# Fitting a minibinder to a DUF3303 protein, replacement by replacement

How does a small helical protein grip a surface where oily and polar groups lie side by side? This site on a DUF3303 domain-containing protein from Autographiviridae mixes leucine, methionine and phenylalanine with glutamines, a histidine and charged residues. Covering nonpolar groups is generally favorable, but covering polar ones strips away water whose hydrogen bonds are costly to lose.

Target sequence: MTRTYQLFLGRNIPTGGVVTDDQFDTFLQHVPFDGFTITDAVGYWKGEPEATKVLTVCTDVDDARVMQTAELYKGMFQQEAVAIQELPAMAFV

Starting minibinder, 89 residues: SPENISKEEVVKLLKENPKEVFVRLLKLEDDEEGLDHLIEIIGSLEDEDFNSFLSHAPKIIEGFSEDGFDFIFKVLWDIVAAKMELKAQ

In silico complex, binder last:
Amino acid sequence: MTRTYQLFLGRNIPTGGVVTDDQFDTFLQHVPFDGFTITDAVGYWKGEPEATKVLTVCTDVDDARVMQTAELYKGMFQQEAVAIQELPAMAFV
Amino acid sequence: SPENISKEEVVKLLKENPKEVFVRLLKLEDDEEGLDHLIEIIGSLEDEDFNSFLSHAPKIIEGFSEDGFDFIFKVLWDIVAAKMELKAQ
Repeated sequence: MTRTYQLFLGRNIPTGGVVTDDQFDTFLQHVPFDGFTITDAVGYWKGEPEATKVLTVCTDVDDARVMQTAELYKGMFQQEAVAIQELPAMAFV
Repeated sequence: SPENISKEEVVKLLKENPKEVFVRLLKLEDDEEGLDHLIEIIGSLEDEDFNSFLSHAPKIIEGFSEDGFDFIFKVLWDIVAAKMELKAQ
């Protein structure tokens, strides 16, 4: 049984600067999913806008790699939190 | 000696020379038992120290060879998995 997961990966780093395009691309090369989509967005956190990447993946329900990906990103880039949304499975036609 | 590193020694290295923790992981590539031990030690760190360890990774791994970079990234994955397993207990 599969689900769709969206990870909201904010690019601001609290100690200064941003997650660069090179750092983000490097991170994506090592995520454990065979296929995923990246969408550009602007997130609002505590009233502040933030450039955000939304990682969308369809995988097994309760796949531990979803939370592991969020935790790794959170630690590497000093995020306060990474939002995760679970949605119904995608259809592949 | 790499086989003698303790949790307290890892915490000290993170404050004084965080790159050394990553170098030690890289040197354990061919020592599965030693690597697993260090992964479990890092995964057992309190949240503040664990987050400190991960926060150093982006800059430090940029200095590694492509093979060293790929190896360390896989190890970071295992470290996060270990941290999450301990939290679930």

Every structure and binding outcome here comes from computational prediction, and none has been measured. The binder meets the target with its fourth and fifth helices. Each variant is made from, and compared with, the parent, meaning the best design so far.

## 1. E62L/D70H

The E62L/D70H variant comes out behind in the prediction. Binder position 62 makes no lasting target contact with either side chain. At position 70, histidine keeps aspartate's hydrogen bond to target H30 and also leans against it, while binder F69 loses touch with H30. The new ring may compete with its neighbor, although neither replacement is tested alone. The starting design remains the parent.

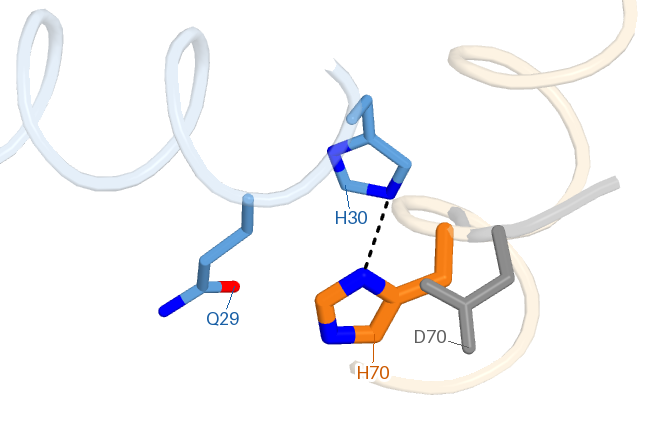
D70H beside target Q29 and H30, with the old side chain in gray, the new one in orange and target residues in blue. In every panel, a dashed line is a polar contact in that particular model; some don't hold up in repeat predictions, and the text doesn't count them.

## 2. L54I

L54I is predicted to impair binding and is dropped. On helix 4, both isomers rest against target L72 and G75, but with isoleucine the backbone hydrogen bond between binder S55 and target G75 disappears. Isoleucine branches closer to the main chain, which may hold the two backbones apart.

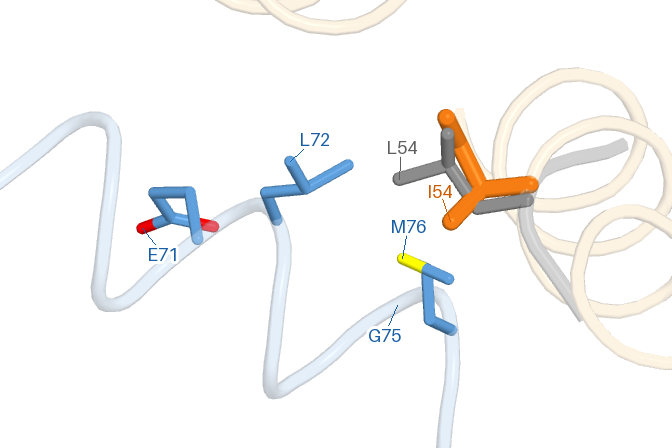
L54I with target E71, L72, G75 and M76.

## 3. M84L/L86I

With M84L/L86I, predicted affinity increases. On helix 5, L84 meets target M67, Q68 and E71 just as methionine does, while binder position 86 stays clear of the target. Leucine is less flexible and may give up less freedom on binding, but the contacts alone do not explain the gain. Both replacements enter the parent.

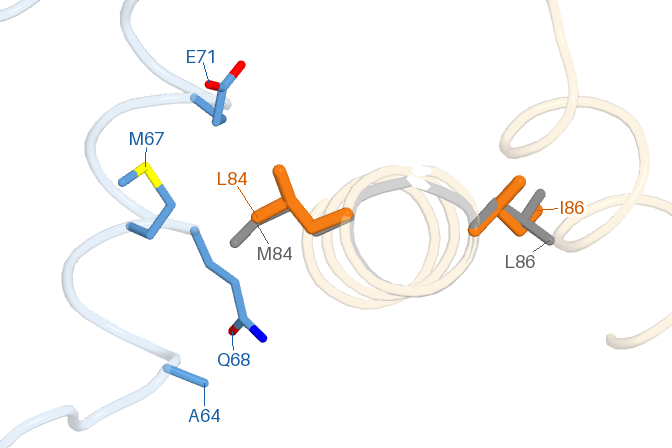
M84L and L86I, shown with target A64, M67, Q68 and E71.

## 4. F73L/A81T

F73L/A81T falls far behind the parent in the prediction. In the parent, F73 on helix 5 nestles among target T26, F27, H30 and M76, whereas A81 only grazes target Q68. The variant cannot be placed reliably on the target. Losing the broad aromatic ring is a plausible cause, though the threonine may contribute.

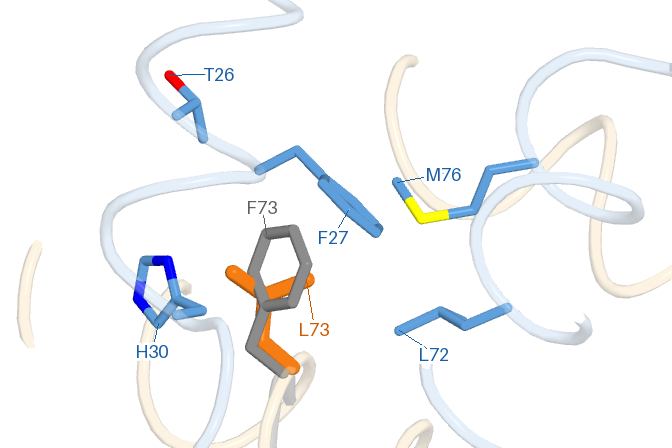
F73L laid onto the parent's pose, among target T26, F27, H30, L72 and M76.

## 5. P58Y/V80T

Predicted affinity decreases with P58Y/V80T, so the parent stands. Binder P58 on helix 4 lies against target M76 and F77. Tyrosine keeps M76, gives up F77 and reaches target Q23 and T26, hydrogen bonding to the latter. On helix 5, T80 keeps target Q68 but trades L72 for E71. The new polar partners apparently fail to repay the lost hydrophobic ones.

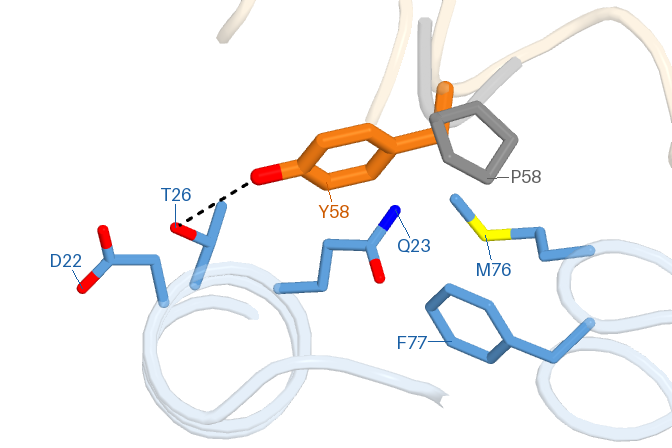
P58Y near target D22, Q23, T26, M76 and F77.

## 6. V75A

V75A leaves predicted affinity about the same and is not carried forward. Although binder position 75 belongs to helix 5, neither valine nor alanine there holds a target contact. A helix presents only one face to its partner, which probably explains the tolerance.

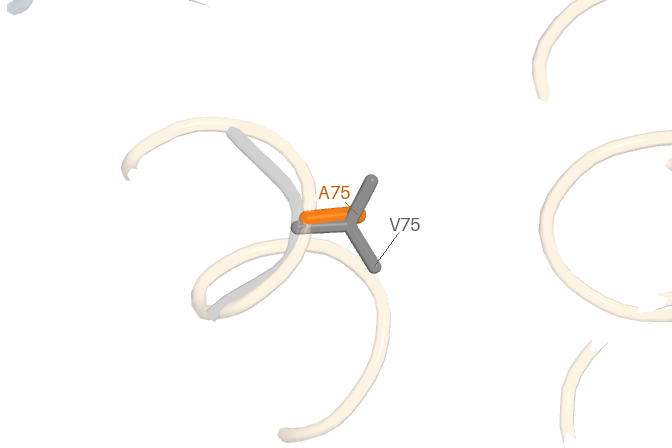
V75A, with no target residue near enough to be drawn.

## 7. N51S/L84M

Together, N51S/L84M are predicted to impair binding. Binder position 51 only brushes target G75, before and after. Restoring methionine at 84 keeps target M67 and Q68 but loses E71, and binder W77 slips away from target V31. This fits a preference for leucine at 84, but the serine could also be responsible.

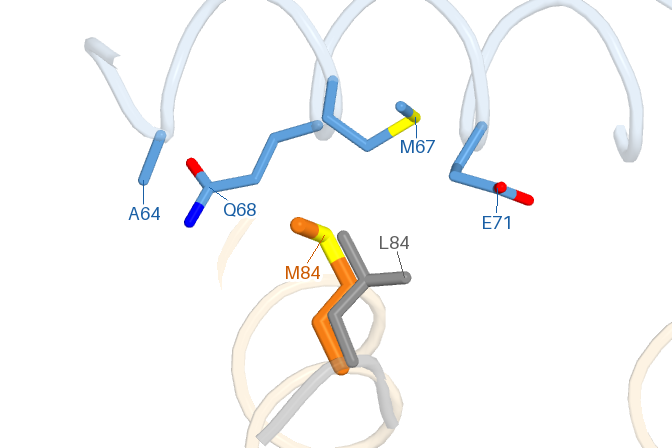
L84M beside target A64, M67, Q68 and E71.

## 8. S55D

S55D causes a large decrease in predicted affinity. The parent's serine touches target Q78 and forms a backbone hydrogen bond with target G75. Aspartate gains a hydrogen bond to Q78, but the backbone link is lost, as is the contact between binder P58 and target F77. A larger, charged group seems to unseat this stretch of helix 4, at a cost the new bond cannot cover.

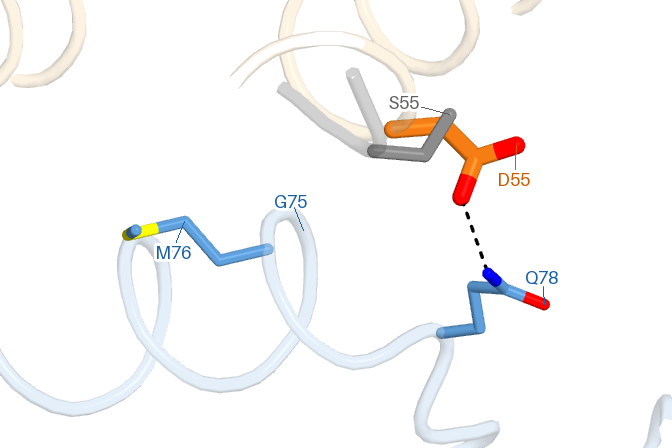
S55D with target G75, M76 and Q78.

## 9. L54D

L54D is predicted to impair binding severely. The parent's leucine covers target L72 and G75, while the variant yields no trustworthy bound arrangement. Aspartate would bring a charge against a leucine and a glycine, neither of which has a side chain able to compensate for the displaced water.

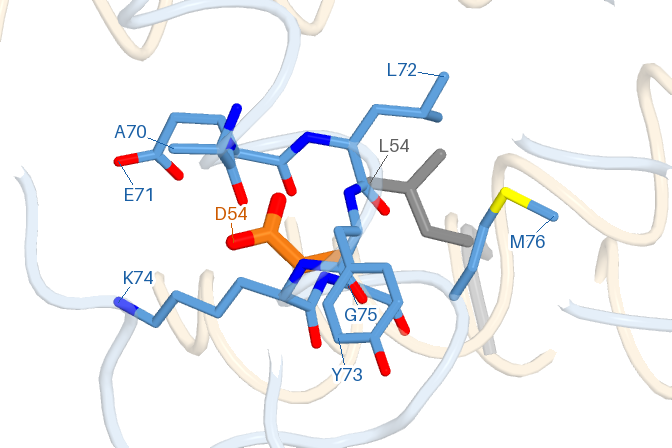
L54D laid onto the parent's pose, alongside target residues A70 through M76.

## 10. A57L/P58D

In the prediction, A57L/P58D comes out far behind. Leucine at binder position 57 turns a glancing contact with target M76 into a fuller one. D58, however, gives up target M76 and F77 for a hydrogen bond to Q23, and binder F73 loses target F27. Uncovering this hydrophobic patch is a likely cause, though the two replacements cannot be separated.

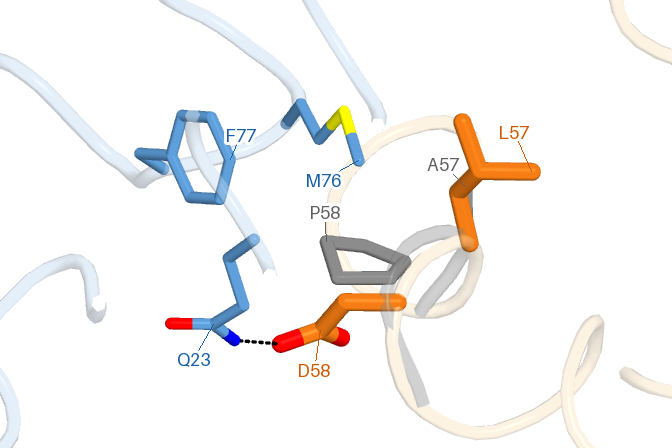
A57L and P58D near target Q23, M76 and F77.

## 11. E62N/F73S

Predicted affinity decreases sharply with E62N/F73S, and no dependable complex emerges. The parent's E62 only skims target Q23, while F73 spans target T26, F27, H30 and M76. Small, polar serine could hardly fill that space. As with F73L/A81T, suspicion falls on the missing ring, without a single replacement to confirm it.

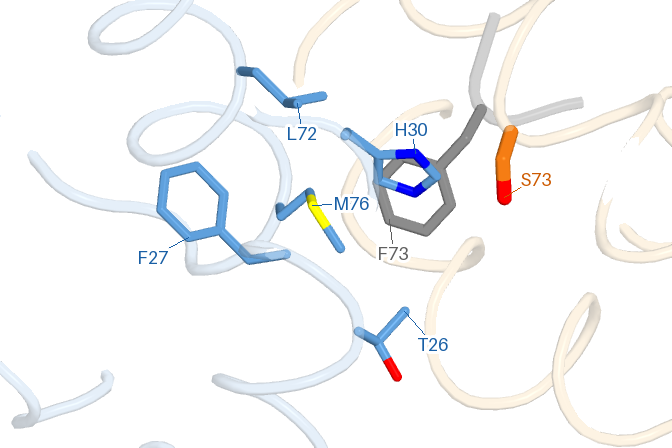
F73S among target T26, F27, H30, L72 and M76.

## 12. L84N

L84N comes out behind in the prediction. Asparagine swaps leucine's packing against target M67, Q68 and E71 for a hydrogen bond to E71, and binder E62 gains one to target Q23. Glutamine and glutamate have hydrocarbon stems beneath their polar tips, and covering these along with the methionine appears to be worth more. The parent keeps L84.

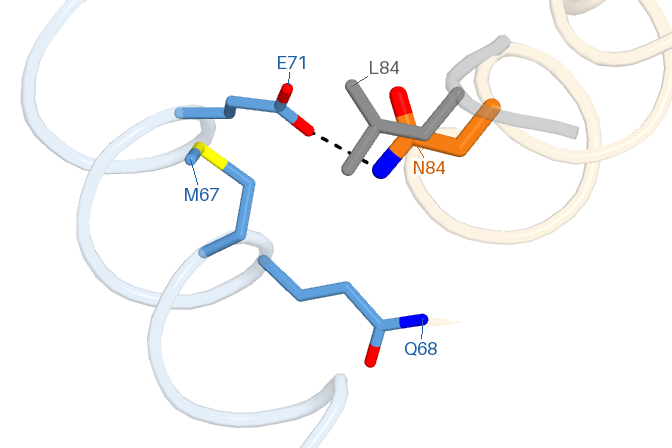
L84N facing target M67, Q68 and E71.

## 13. P58M/F73T

P58M/F73T is predicted to impair binding greatly. Binder T73 retains only target H30 from the phenylalanine's partners, and M58 keeps target F77 but exchanges M76 for Q23. Binder E62, K74 and L76 find new contacts with target Q23, H30 and M76, respectively. Meanwhile, binder S55 loses its backbone bond to target G75, and binder F69 leaves target H30. The scattered gains suggest an interface shifting around a gap.

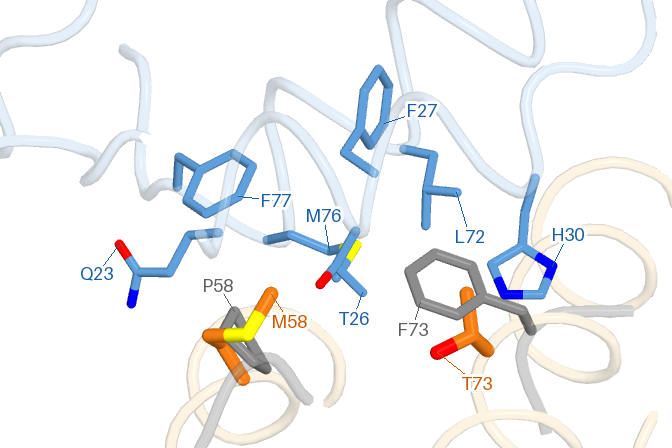
F73T and P58M with target Q23, T26, F27, H30, L72, M76 and F77.

## 14. V80Y

With V80Y, predicted affinity decreases steeply. The parent's compact valine sits against target Q68 and L72, whereas the tyrosine variant has no reliably modelled position on the target. The space here is probably too tight for a large, rigid ring.

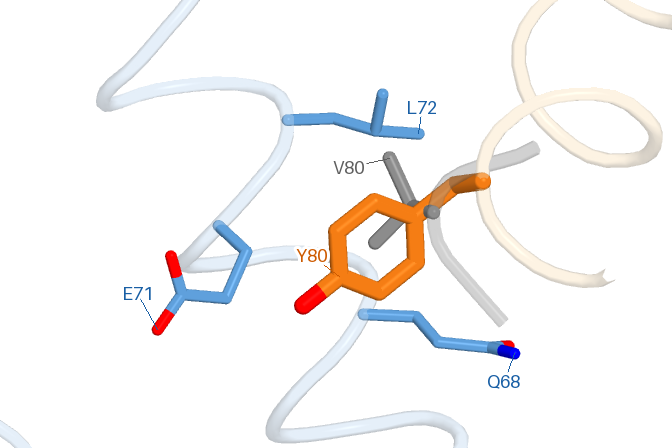
V80Y beside target Q68, E71 and L72.

## 15. N51R/W77L

N51R/W77L comes out ahead in the prediction and becomes the parent. On helix 5, tryptophan touches target H30, V31, P32, Q68, T69 and L72 and hydrogen bonds to the H30 backbone. Leucine keeps only P32 and L72, but binder A81 now settles against target Q68. Arginine at 51, like asparagine, merely grazes target G75. The helix may seat better without tryptophan's bulk, or the arginine may help; the pair leaves this open.

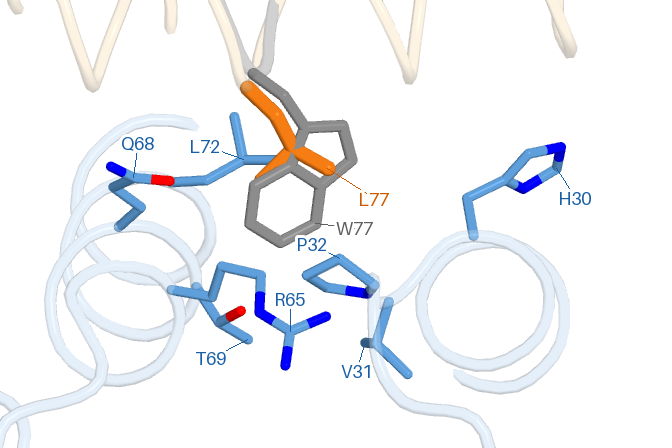
W77L among target H30, V31, P32, R65, Q68, T69 and L72.

## 16. L54F/L76W

The prediction puts L54F/L76W far behind. In the current parent, L54 touches target G75 and L76 touches target L72. With both enlarged to aromatics, no convincing complex forms. Crowding where the binder's helices meet the target helix is a reasonable inference, though either ring could be to blame.

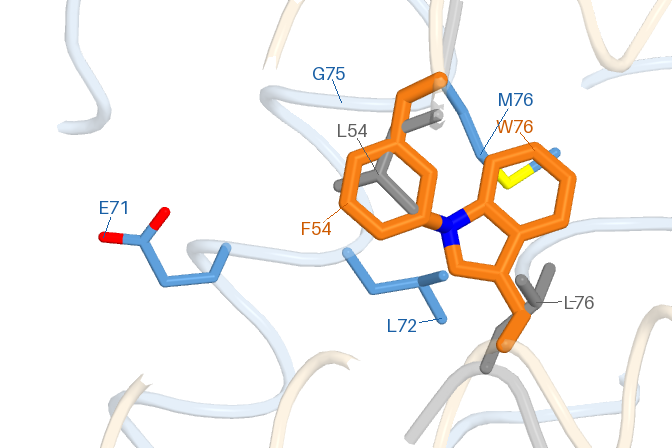
L54F and L76W overlaid with target E71, L72, G75 and M76.

## 17. L77F

L77F comes out about level with the parent in the prediction. Phenylalanine keeps target P32 and L72 and adds H30, V31, Q68 and T69, while binder L54 regains target L72. The wider footprint brings no evident benefit, a reminder that more contact need not mean higher predicted affinity. Leucine stays.

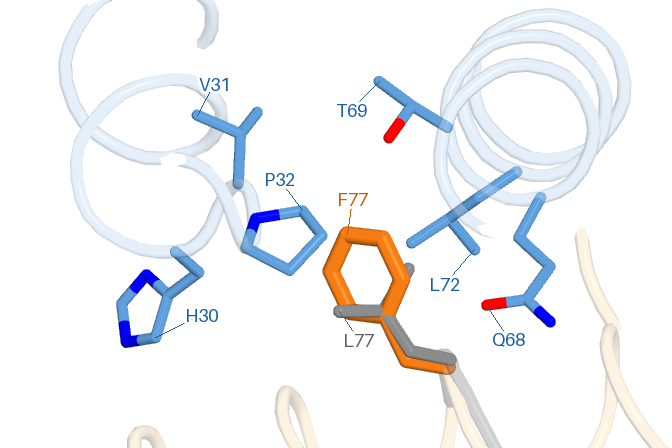
L77F with target H30, V31, P32, Q68, T69 and L72.

## 18. R51K/L84M

Predicted affinity is essentially unchanged by R51K/L84M, and the parent is retained. Lysine preserves the positive charge at binder position 51 and the faint contact with target G75. M84 again lacks the contact with target E71, and binder F69 loses target H30. Any advantage of leucine over methionine at 84 therefore seems modest or dependent on context.

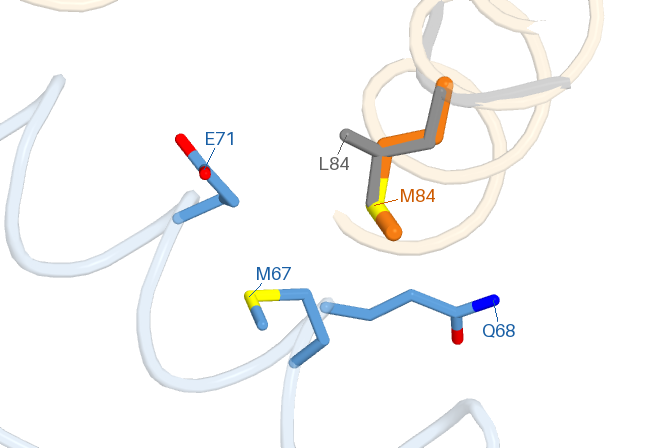
L84M next to target M67, Q68 and E71.

## 19. F69T

F69T is predicted to improve binding and is carried forward. Phenylalanine at this helix 5 position lies against target T26 and H30, which threonine scarcely reaches. Binder F73, one helical turn away, now also meets target L72. Removing the neighboring ring may let F73 settle more fully into its site.

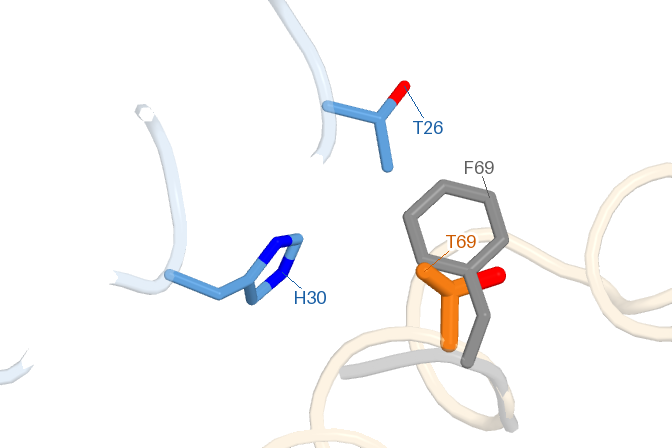
F69T beside target T26 and H30.

## What this target wants from a binder

The best design overall carries N51R/F69T/W77L/M84L/L86I. It comes out far ahead of the start in the prediction, with a confidently modelled interface.

Final sequence: SPENISKEEVVKLLKENPKEVFVRLLKLEDDEEGLDHLIEIIGSLEDEDFRSFLSHAPKIIEGFSEDGTDFIFKVLLDIVAAKLEIKAQ

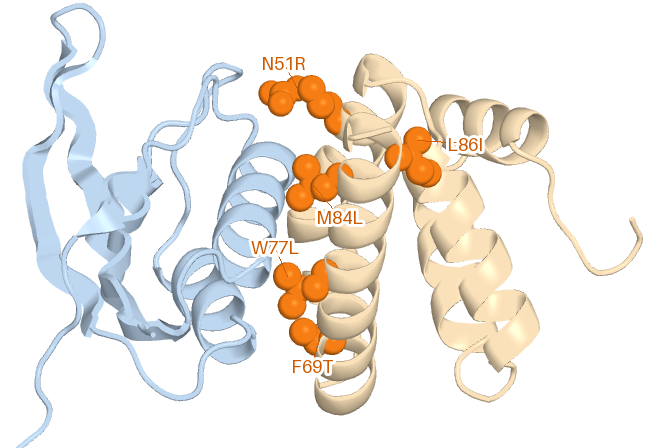
The whole final complex, with the target in pale blue, the binder in pale orange and side chains that differ from the start as orange spheres.

The predictions favor a closely fitted hydrophobic face built around binder F73, whose ring meets target T26, F27, H30, L72 and M76. Every variant lacking it falls far behind, although each carries a second replacement. Along the same helix, moderate or small nonpolar side chains suit the surface: L76, L77, V80 and A81 around target P32, Q68 and L72, and L84 against target M67, Q68 and E71. Binder position 77 also accepts phenylalanine, while position 69 does better with threonine than with phenylalanine. Binder D70 supplies a hydrogen bond to target H30.

On helix 4, the predictions favor L54 and S55, which preserve the backbone hydrogen bond to target G75, and P58 against target M76 and F77. In the final model, binder R51 bonds to the backbone of target Q79 but also lies near the like charge of target K74, so its own value is uncertain.

They disfavor aspartate at binder positions 54 and 55, and probably 58, as well as isoleucine at 54, a bulky ring at 80 and asparagine at 84. At this site, variants that trade hydrophobic contact for a new side-chain hydrogen bond repeatedly lose predicted affinity.